Client: What surface of the target does this binder cover?

Consultant: A mostly helical patch on bacterial 3-isopropylmalate dehydratase, mixing hydrophobic and charged side chains. None of these binders has been made or tested; structures and binding effects alike are predictions.

Client: The target sequence is: MGKVIYVLGDDISTDIIYPGRYMATVLPTETPKYVFNDIKELHQMLVENKFNPGDFIVAGKNFGCGSSREQAVSTLRGYDIKIIAKDFARIFLQNSINLGLPTYICPEIEASVGDELEIVGDKVINHTTGKEFKLIPHHKSRQAIIDAGGLIPYTRKKLLEERKQ

The starting 63-residue minibinder is: QEFKITLEELKKMLEEEIAREYLAQYDEEFAEAIESGEELSEETLRRIQRLMEKEMQEYEEEQ

Here is the predicted structure of the unmutated complex.
Amino acid sequence: MGKVIYVLGDDISTDIIYPGRYMATVLPTETPKYVFNDIKELHQMLVENKFNPGDFIVAGKNFGCGSSREQAVSTLRGYDIKIIAKDFARIFLQNSINLGLPTYICPEIEASVGDELEIVGDKVINHTTGKEFKLIPHHKSRQAIIDAGGLIPYTRKKLLEERKQ
Amino acid sequence: QEFKITLEELKKMLEEEIAREYLAQYDEEFAEAIESGEELSEETLRRIQRLMEKEMQEYEEEQ
């Protein structure tokens, strides 16, 4: 169970998630410091740890649109926060899977800041409104990659297992 | 210690669409071959092999 800390609209670009001006000068391990840097309230909530582990950010359609900027994923991976969106841009979703960022696809999601959400199986329960919404699961092979922590650890694990046989 | 991948292991990994899409972000000739449907040259496979070995080595060092 977690609280909705922020509600975003449609078409949240990778530049909104991680501004391009930081791409050349920030170490890959330091990208979380600049998450949503131009949305001051959300940025401050995250960098000042004004949320609980497993809290939610809710977004609309096309989350992560724009450039294929993997820093938009790594910046989010620095926080124990769940991203629910109506859908994700293909390249952002692919980078999320490859880097092990959990994503929840929920086309009919309805939530406001402060709502209490719970993921149960293939659905999201909004306990504040009493409504339930269906999640679209990742394909099993993609979920296995996410569970392993990304493509590289997943692939290494598979190769080592195959070599044992 | 270095993590090595055979070309046969690499070709098997590349049967997965998600692996091909990931690697296309890092090598333009690979990306062009995947987009056009051309067969991958041995030279391109060797570059991708080295990339994967490097990524796995770096992952090991971060653990």

Mutated residues are the binder's, and their partners the target's. The first round changes isoleucine 18 to leucine, glutamate 55 to aspartate and glutamate 60 to lysine. Ile18 packs against Ile97 and Ile145, Glu55 touches Ile152, and Glu60 pairs with Arg156. Would this variant bind less well?

Consultant: Yes, far less well, by prediction, with no reliable pose. Lysine beside Arg156 may turn attraction into repulsion, though three mutations share the blame.

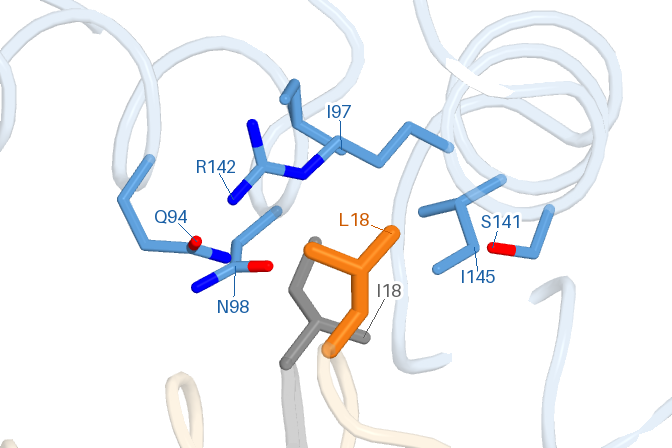
Isoleucine 18 to leucine near Ile97 and Ile145, with old side chains gray, new ones orange and target residues blue. Each close-up shows one of several predicted models, with close polar atoms joined by dashes; a bond that most other predictions lack is treated as absent in the text.

Client: Next come methionine 13 to glutamine, alanine 19 to serine and glutamate 21 to methionine. Met13 rests on Thr155, Ala19 grazes Leu151, and Glu21 contacts Arg90 and Gln94. True or false: binding weakens.

Consultant: True, it is predicted to weaken greatly, and no clear pose emerges. Added polarity at 13 and 19, or losing the Arg90 salt bridge, could be responsible.

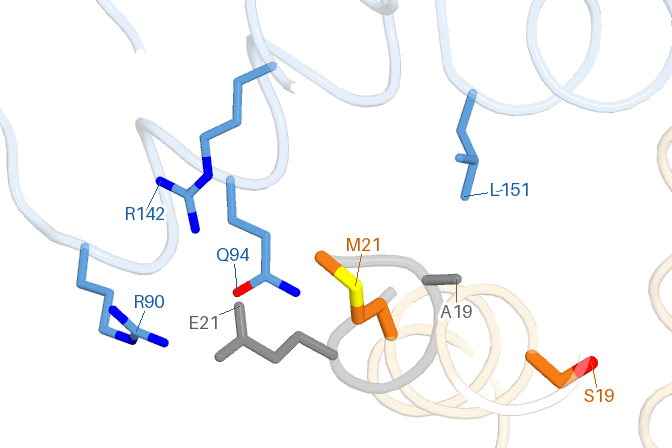
Glutamate 21 to methionine and alanine 19 to serine, overlaid on the earlier pose near Arg90, Gln94 and Leu151.

Client: Take lysine 12 to methionine, isoleucine 18 to leucine and methionine 56 to phenylalanine. Lys12 pairs with Glu162, Ile18 meets Ile97 and Ile145, and Met56 touches Ile152, Thr155, Arg156 and Leu159. Is binding preserved, improved or reduced?

Consultant: Roughly preserved in the prediction, so the starting design remains the baseline. Met12 packs against Glu162, Leu18 only brushes its neighbours, and Phe56 keeps all but Leu159. Leu18 seems tolerable, which points to the other mutations in round one.

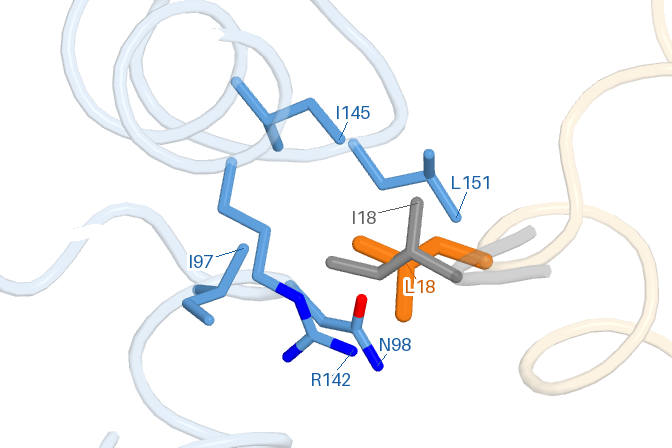
Isoleucine 18 to leucine among Ile97, Asn98 and Ile145.

Client: Back at the positions facing Thr155, Leu151 and Arg90, consider methionine 13 to leucine, alanine 19 to methionine and glutamate 21 to histidine. For deciding what to keep, should this bind worse?

Consultant: No, it should bind better, and it becomes the baseline. Leu13 adds Leu159, Met19 packs against Leu151 and Thr155, and His21 hydrogen-bonds to Gln94. Fuller hydrophobic coverage plausibly helps, and the Arg90 bridge appears dispensable.

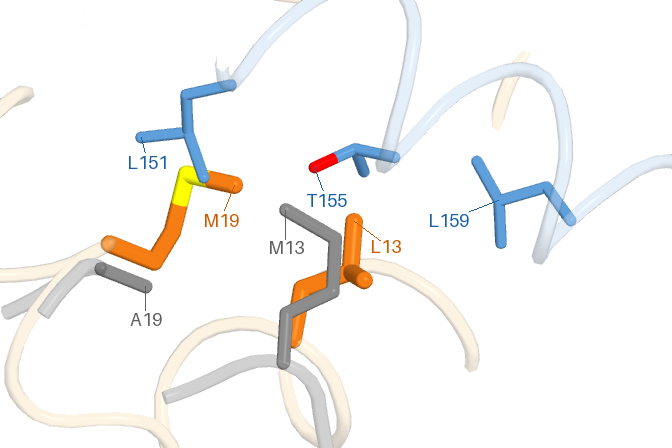
Methionine 13 to leucine and alanine 19 to methionine beside Leu151, Thr155 and Leu159.

Client: Loop residue Ile5 leans on Leu159. Would isoleucine 5 to aspartate bind less well?

Consultant: Yes, the prediction is much worse, without a dependable pose. A charge probably makes a poor cover for that leucine.

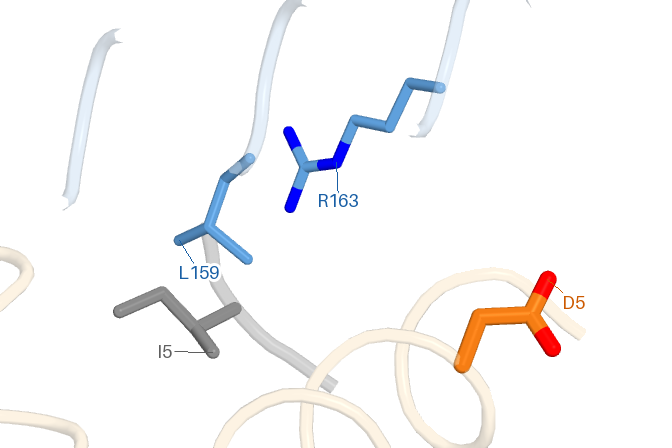
Isoleucine 5 to aspartate, overlaid on the earlier pose near Leu159 and Arg163.

Client: Met56, in helix 4, touches Ile152, Thr155, Arg156 and Leu159. True or false: methionine 56 to glutamate binds less tightly.

Consultant: True, far less tightly as modelled, with no settled pose. Even near Arg156, burying a carboxylate is likely costly.

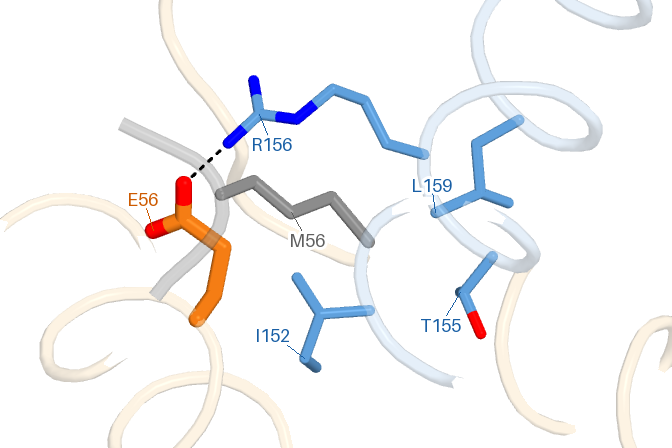
Methionine 56 to glutamate among Ile152, Thr155, Arg156 and Leu159.

Client: Tyr22 packs against Asn98, Leu151 and Ile152, while Gln25 skims Glu70 and Asn95. Is binding preserved, improved or reduced after tyrosine 22 to tryptophan and glutamine 25 to leucine?

Consultant: Sharply reduced in the prediction, leaving the pose uncertain. Tryptophan may be too bulky, or leucine may suit those polar neighbours poorly.

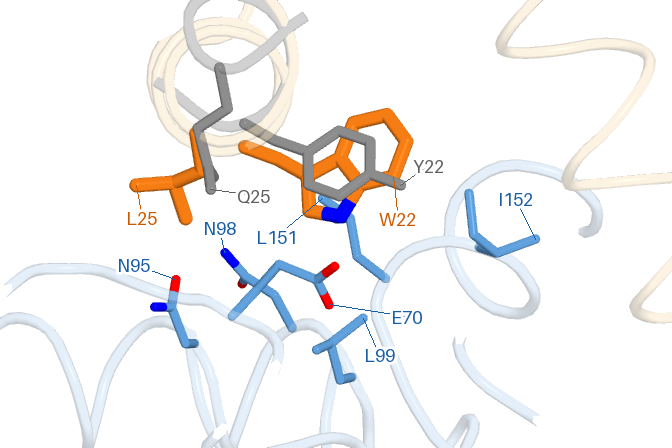
Tyrosine 22 to tryptophan and glutamine 25 to leucine near Glu70, Asn95, Asn98 and Leu151.

Client: Now tyrosine 22 to phenylalanine, methionine 56 to isoleucine and tyrosine 59 to tryptophan. The first two have the contacts just described, and Tyr59 touches Pro153. Should we expect worse binding?

Consultant: No, we should expect better, and all three join the baseline. Phe22 keeps Asn98 and Leu151, Ile56 keeps Ile152 and Arg156, and Trp59 spans Ile152, Pro153 and Arg156. The binder's Glu16 also pairs with Lys158. The broader ring at 59 may help, but its effect isn't isolated.

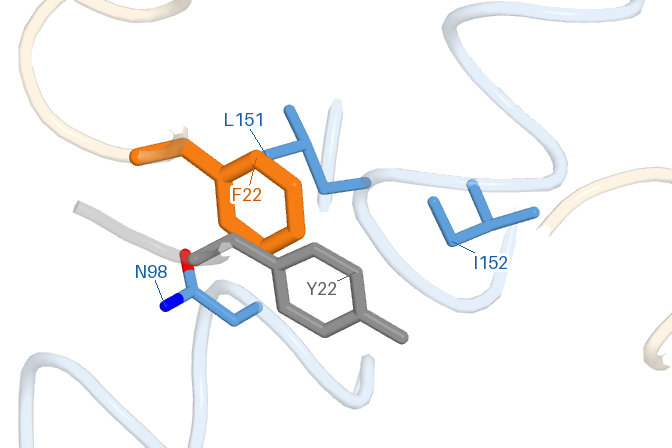
Tyrosine 22 to phenylalanine beside Asn98, Leu151 and Ile152.

Client: Phe3 covers Arg156, Leu159 and Leu160, Leu13 meets Thr155, Lys158 and Leu159, and Trp59 lies over Pro153. Would phenylalanine 3 to glutamine, leucine 13 to histidine and tryptophan 59 to isoleucine bind less well?

Consultant: Yes, predicted binding falls steeply and no credible pose remains. Shrinking or polarizing these side chains probably strips away hydrophobic packing.

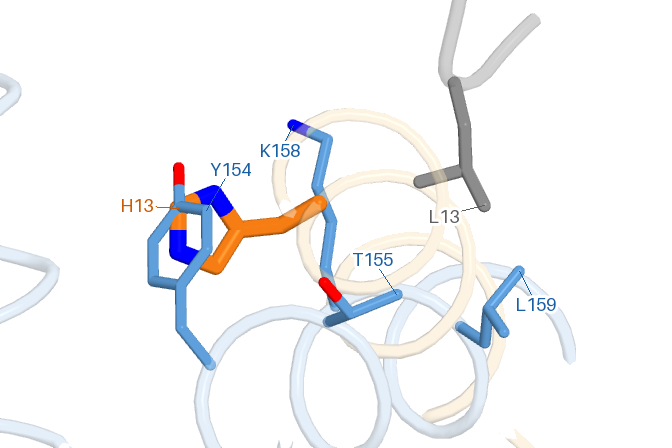
Leucine 13 to histidine, overlaid on the earlier pose near Thr155, Lys158 and Leu159.

Client: Tyr26 hydrogen-bonds to Glu70, and Glu62 grazes Thr29. True or false: tyrosine 26 to arginine with glutamate 62 to methionine binds less tightly.

Consultant: False; computed binding is tighter, and both carry forward. Arg26 forms a salt bridge with Glu70, while Met62 has no lasting contact. The new charge pair is the likelier cause, though contacts elsewhere also change, including loss of the Lys158 bridge.

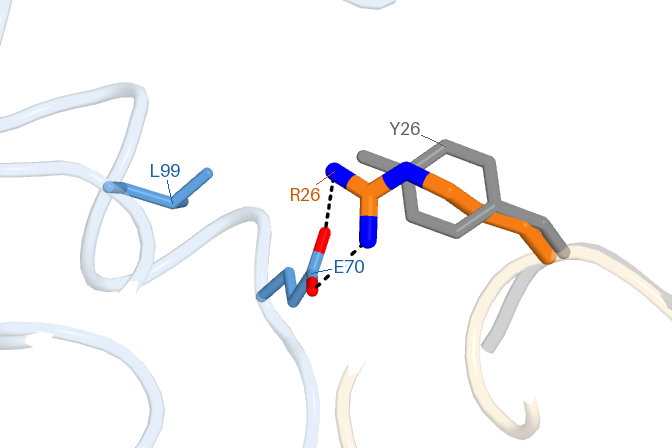
Tyrosine 26 to arginine near Glu70 and Leu99, with the old binder overlaid on the new pose.

Client: Glu9 contacts Leu159 and Arg163; Ile18 meets Ile97, Asn98, Arg142 and Ile145; Phe22 touches Asn98, Leu151 and Ile152. Is binding preserved, improved or reduced by glutamate 9 to tyrosine, isoleucine 18 to tyrosine and phenylalanine 22 to isoleucine?

Consultant: Heavily reduced, as modelled, with no trustworthy pose. Losing the Arg163 salt bridge, crowding position 18 or removing the ring at 22 could each contribute.

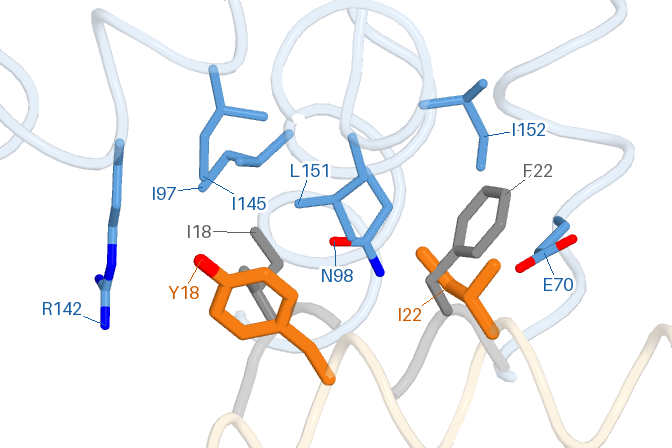
Isoleucine 18 to tyrosine and phenylalanine 22 to isoleucine near Asn98, Ile145 and Leu151.

Client: Consider leucine 13 to isoleucine, methionine 19 to alanine and arginine 26 to phenylalanine. Leu13 touches Thr155 and Leu159, Met19 touches Leu151 and Thr155, and Arg26 pairs with Glu70. Should this one bind worse?

Consultant: Yes, it should be far worse than the baseline. The binder shifts; Ile13 keeps its partners, but Ala19 loses Thr155 and Phe26 finds no stable contact. Those two losses are the likeliest explanation.

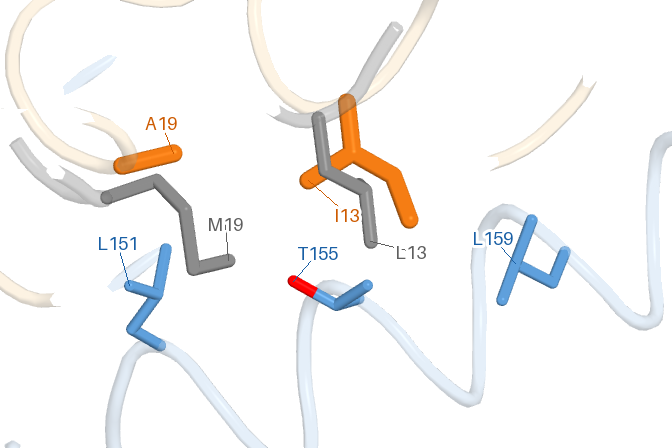
Leucine 13 to isoleucine and methionine 19 to alanine beside Leu151, Thr155 and Leu159.

Client: Leu13 sits as before, Glu17 pairs with Arg90, and Met52 touches Ile152 and Thr155. Would leucine 13 to methionine, glutamate 17 to phenylalanine and methionine 52 to leucine bind less well?

Consultant: Yes, much less well in the prediction. The pose moves, Met13 lands on Leu27, Pro28 and Thr29, and Phe17 and Leu52 make no steady contact. The starting design accommodates Met13, so I suspect the other two.

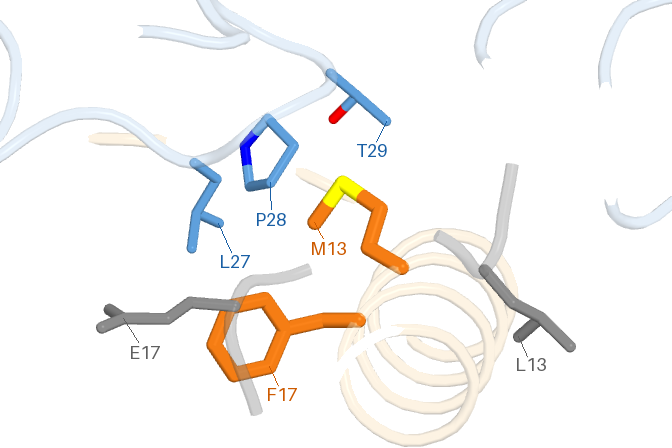
Leucine 13 to methionine and glutamate 17 to phenylalanine, with Leu27, Pro28 and Thr29 drawn and the old binder overlaid on the new pose.

Client: Phe22 packs against Asn98, Leu151 and Ile152. True or false: phenylalanine 22 to asparagine binds less tightly.

Consultant: True, and the predicted loss is large. Asn22 hydrogen-bonds to Asn98 and still touches Leu151, but loses Ile152. That bond apparently cannot replace the ring's packing.

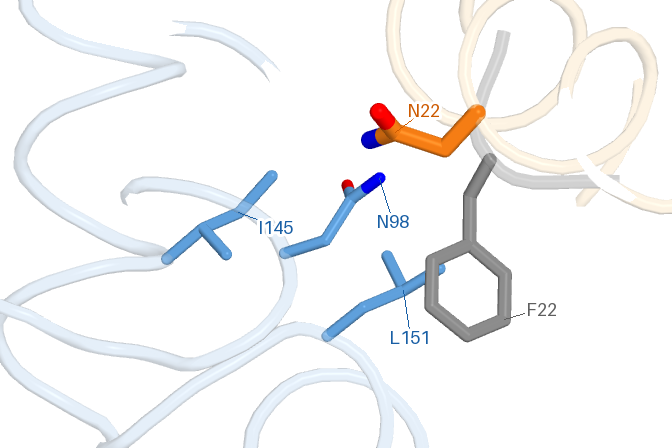
Phenylalanine 22 to asparagine near Asn98 and Leu151, with the old binder overlaid on the new pose.

Client: Ile18 contacts Ile97, Asn98, Arg142 and Ile145. Is binding preserved, improved or reduced by isoleucine 18 to serine?

Consultant: Improved, by prediction, making this the baseline. Ser18 trades that packing for a backbone hydrogen bond with Asn98, and the binder's Glu16 regains Lys158. A small residue may let helix 2 settle better, though the contacts don't fully explain the gain.

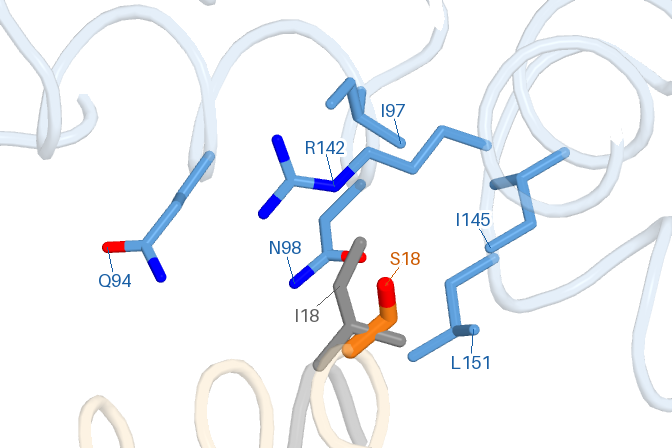
Isoleucine 18 to serine near Ile97, Asn98, Arg142 and Ile145.

Client: Glu17 now hydrogen-bonds to Gln94, Ser18 to Asn98, and Glu60 pairs with Arg156. Should glutamate 17 to phenylalanine, serine 18 to arginine and glutamate 60 to phenylalanine bind worse?

Consultant: Yes, far worse, according to the prediction. Phe17 only brushes Gln94, Arg18 packs against Asn98, Ile145 and Leu151 but nears the positive Arg142, and Phe60 touches Pro153 and Arg156 with no salt bridge. The added packing probably cannot offset repulsion and lost polar bonds.

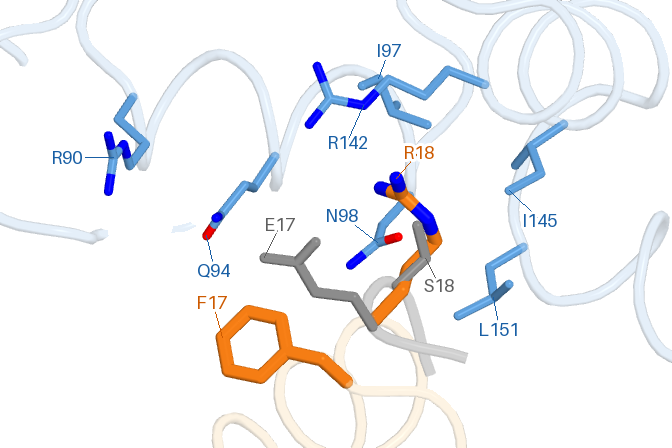
Serine 18 to arginine and glutamate 17 to phenylalanine near Gln94, Asn98 and Arg142.

Client: Which design comes out best overall?

Consultant: The baseline carrying Ser18, which has a confidently modelled interface and is predicted to bind far better than the start: QEFKITLEELKKLLEEESMRHFLAQRDEEFAEAIESGEELSEETLRRIQRLMEKEIQEWEEMQ

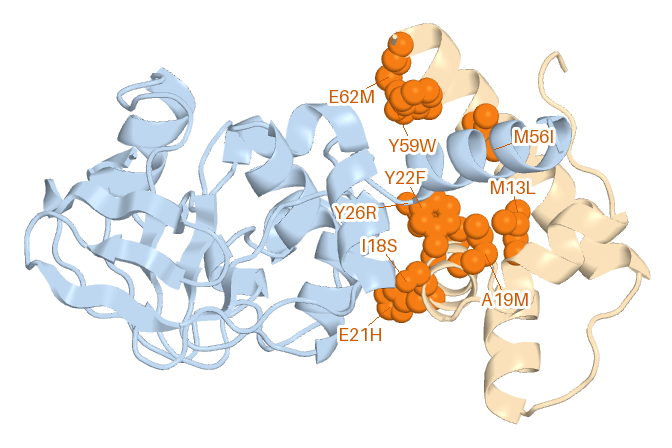
The final complex, with the target pale blue, the binder pale orange and side chains differing from the start as orange spheres.

Client: So what does this target want from a binder?

Consultant: The predictions favor hydrophobic cover along the target's helical stretch from Leu151 to Leu160, supplied by the binder's Phe3, Ile5, Leu13, Met19, Phe22, Met52, Ile56 and Trp59. Around it they favor complementary charges: binder glutamates at 9, 16 and 60 facing Arg163, Lys158 and Arg156, and arginine at 26 facing Glu70. Near the target's Gln94, Asn95 and Asn98, they favor hydrogen-bonding residues at binder positions 17, 21 and 25, and a small serine at 18.

Single mutations argue most clearly against acidic residues at 5 or 56 and against swapping the ring at 22 for asparagine. Less certainly, since these come in combinations, the predictions disfavor polar residues at 13, bulky ones at 18, and positive charges beside Arg142 or Arg156.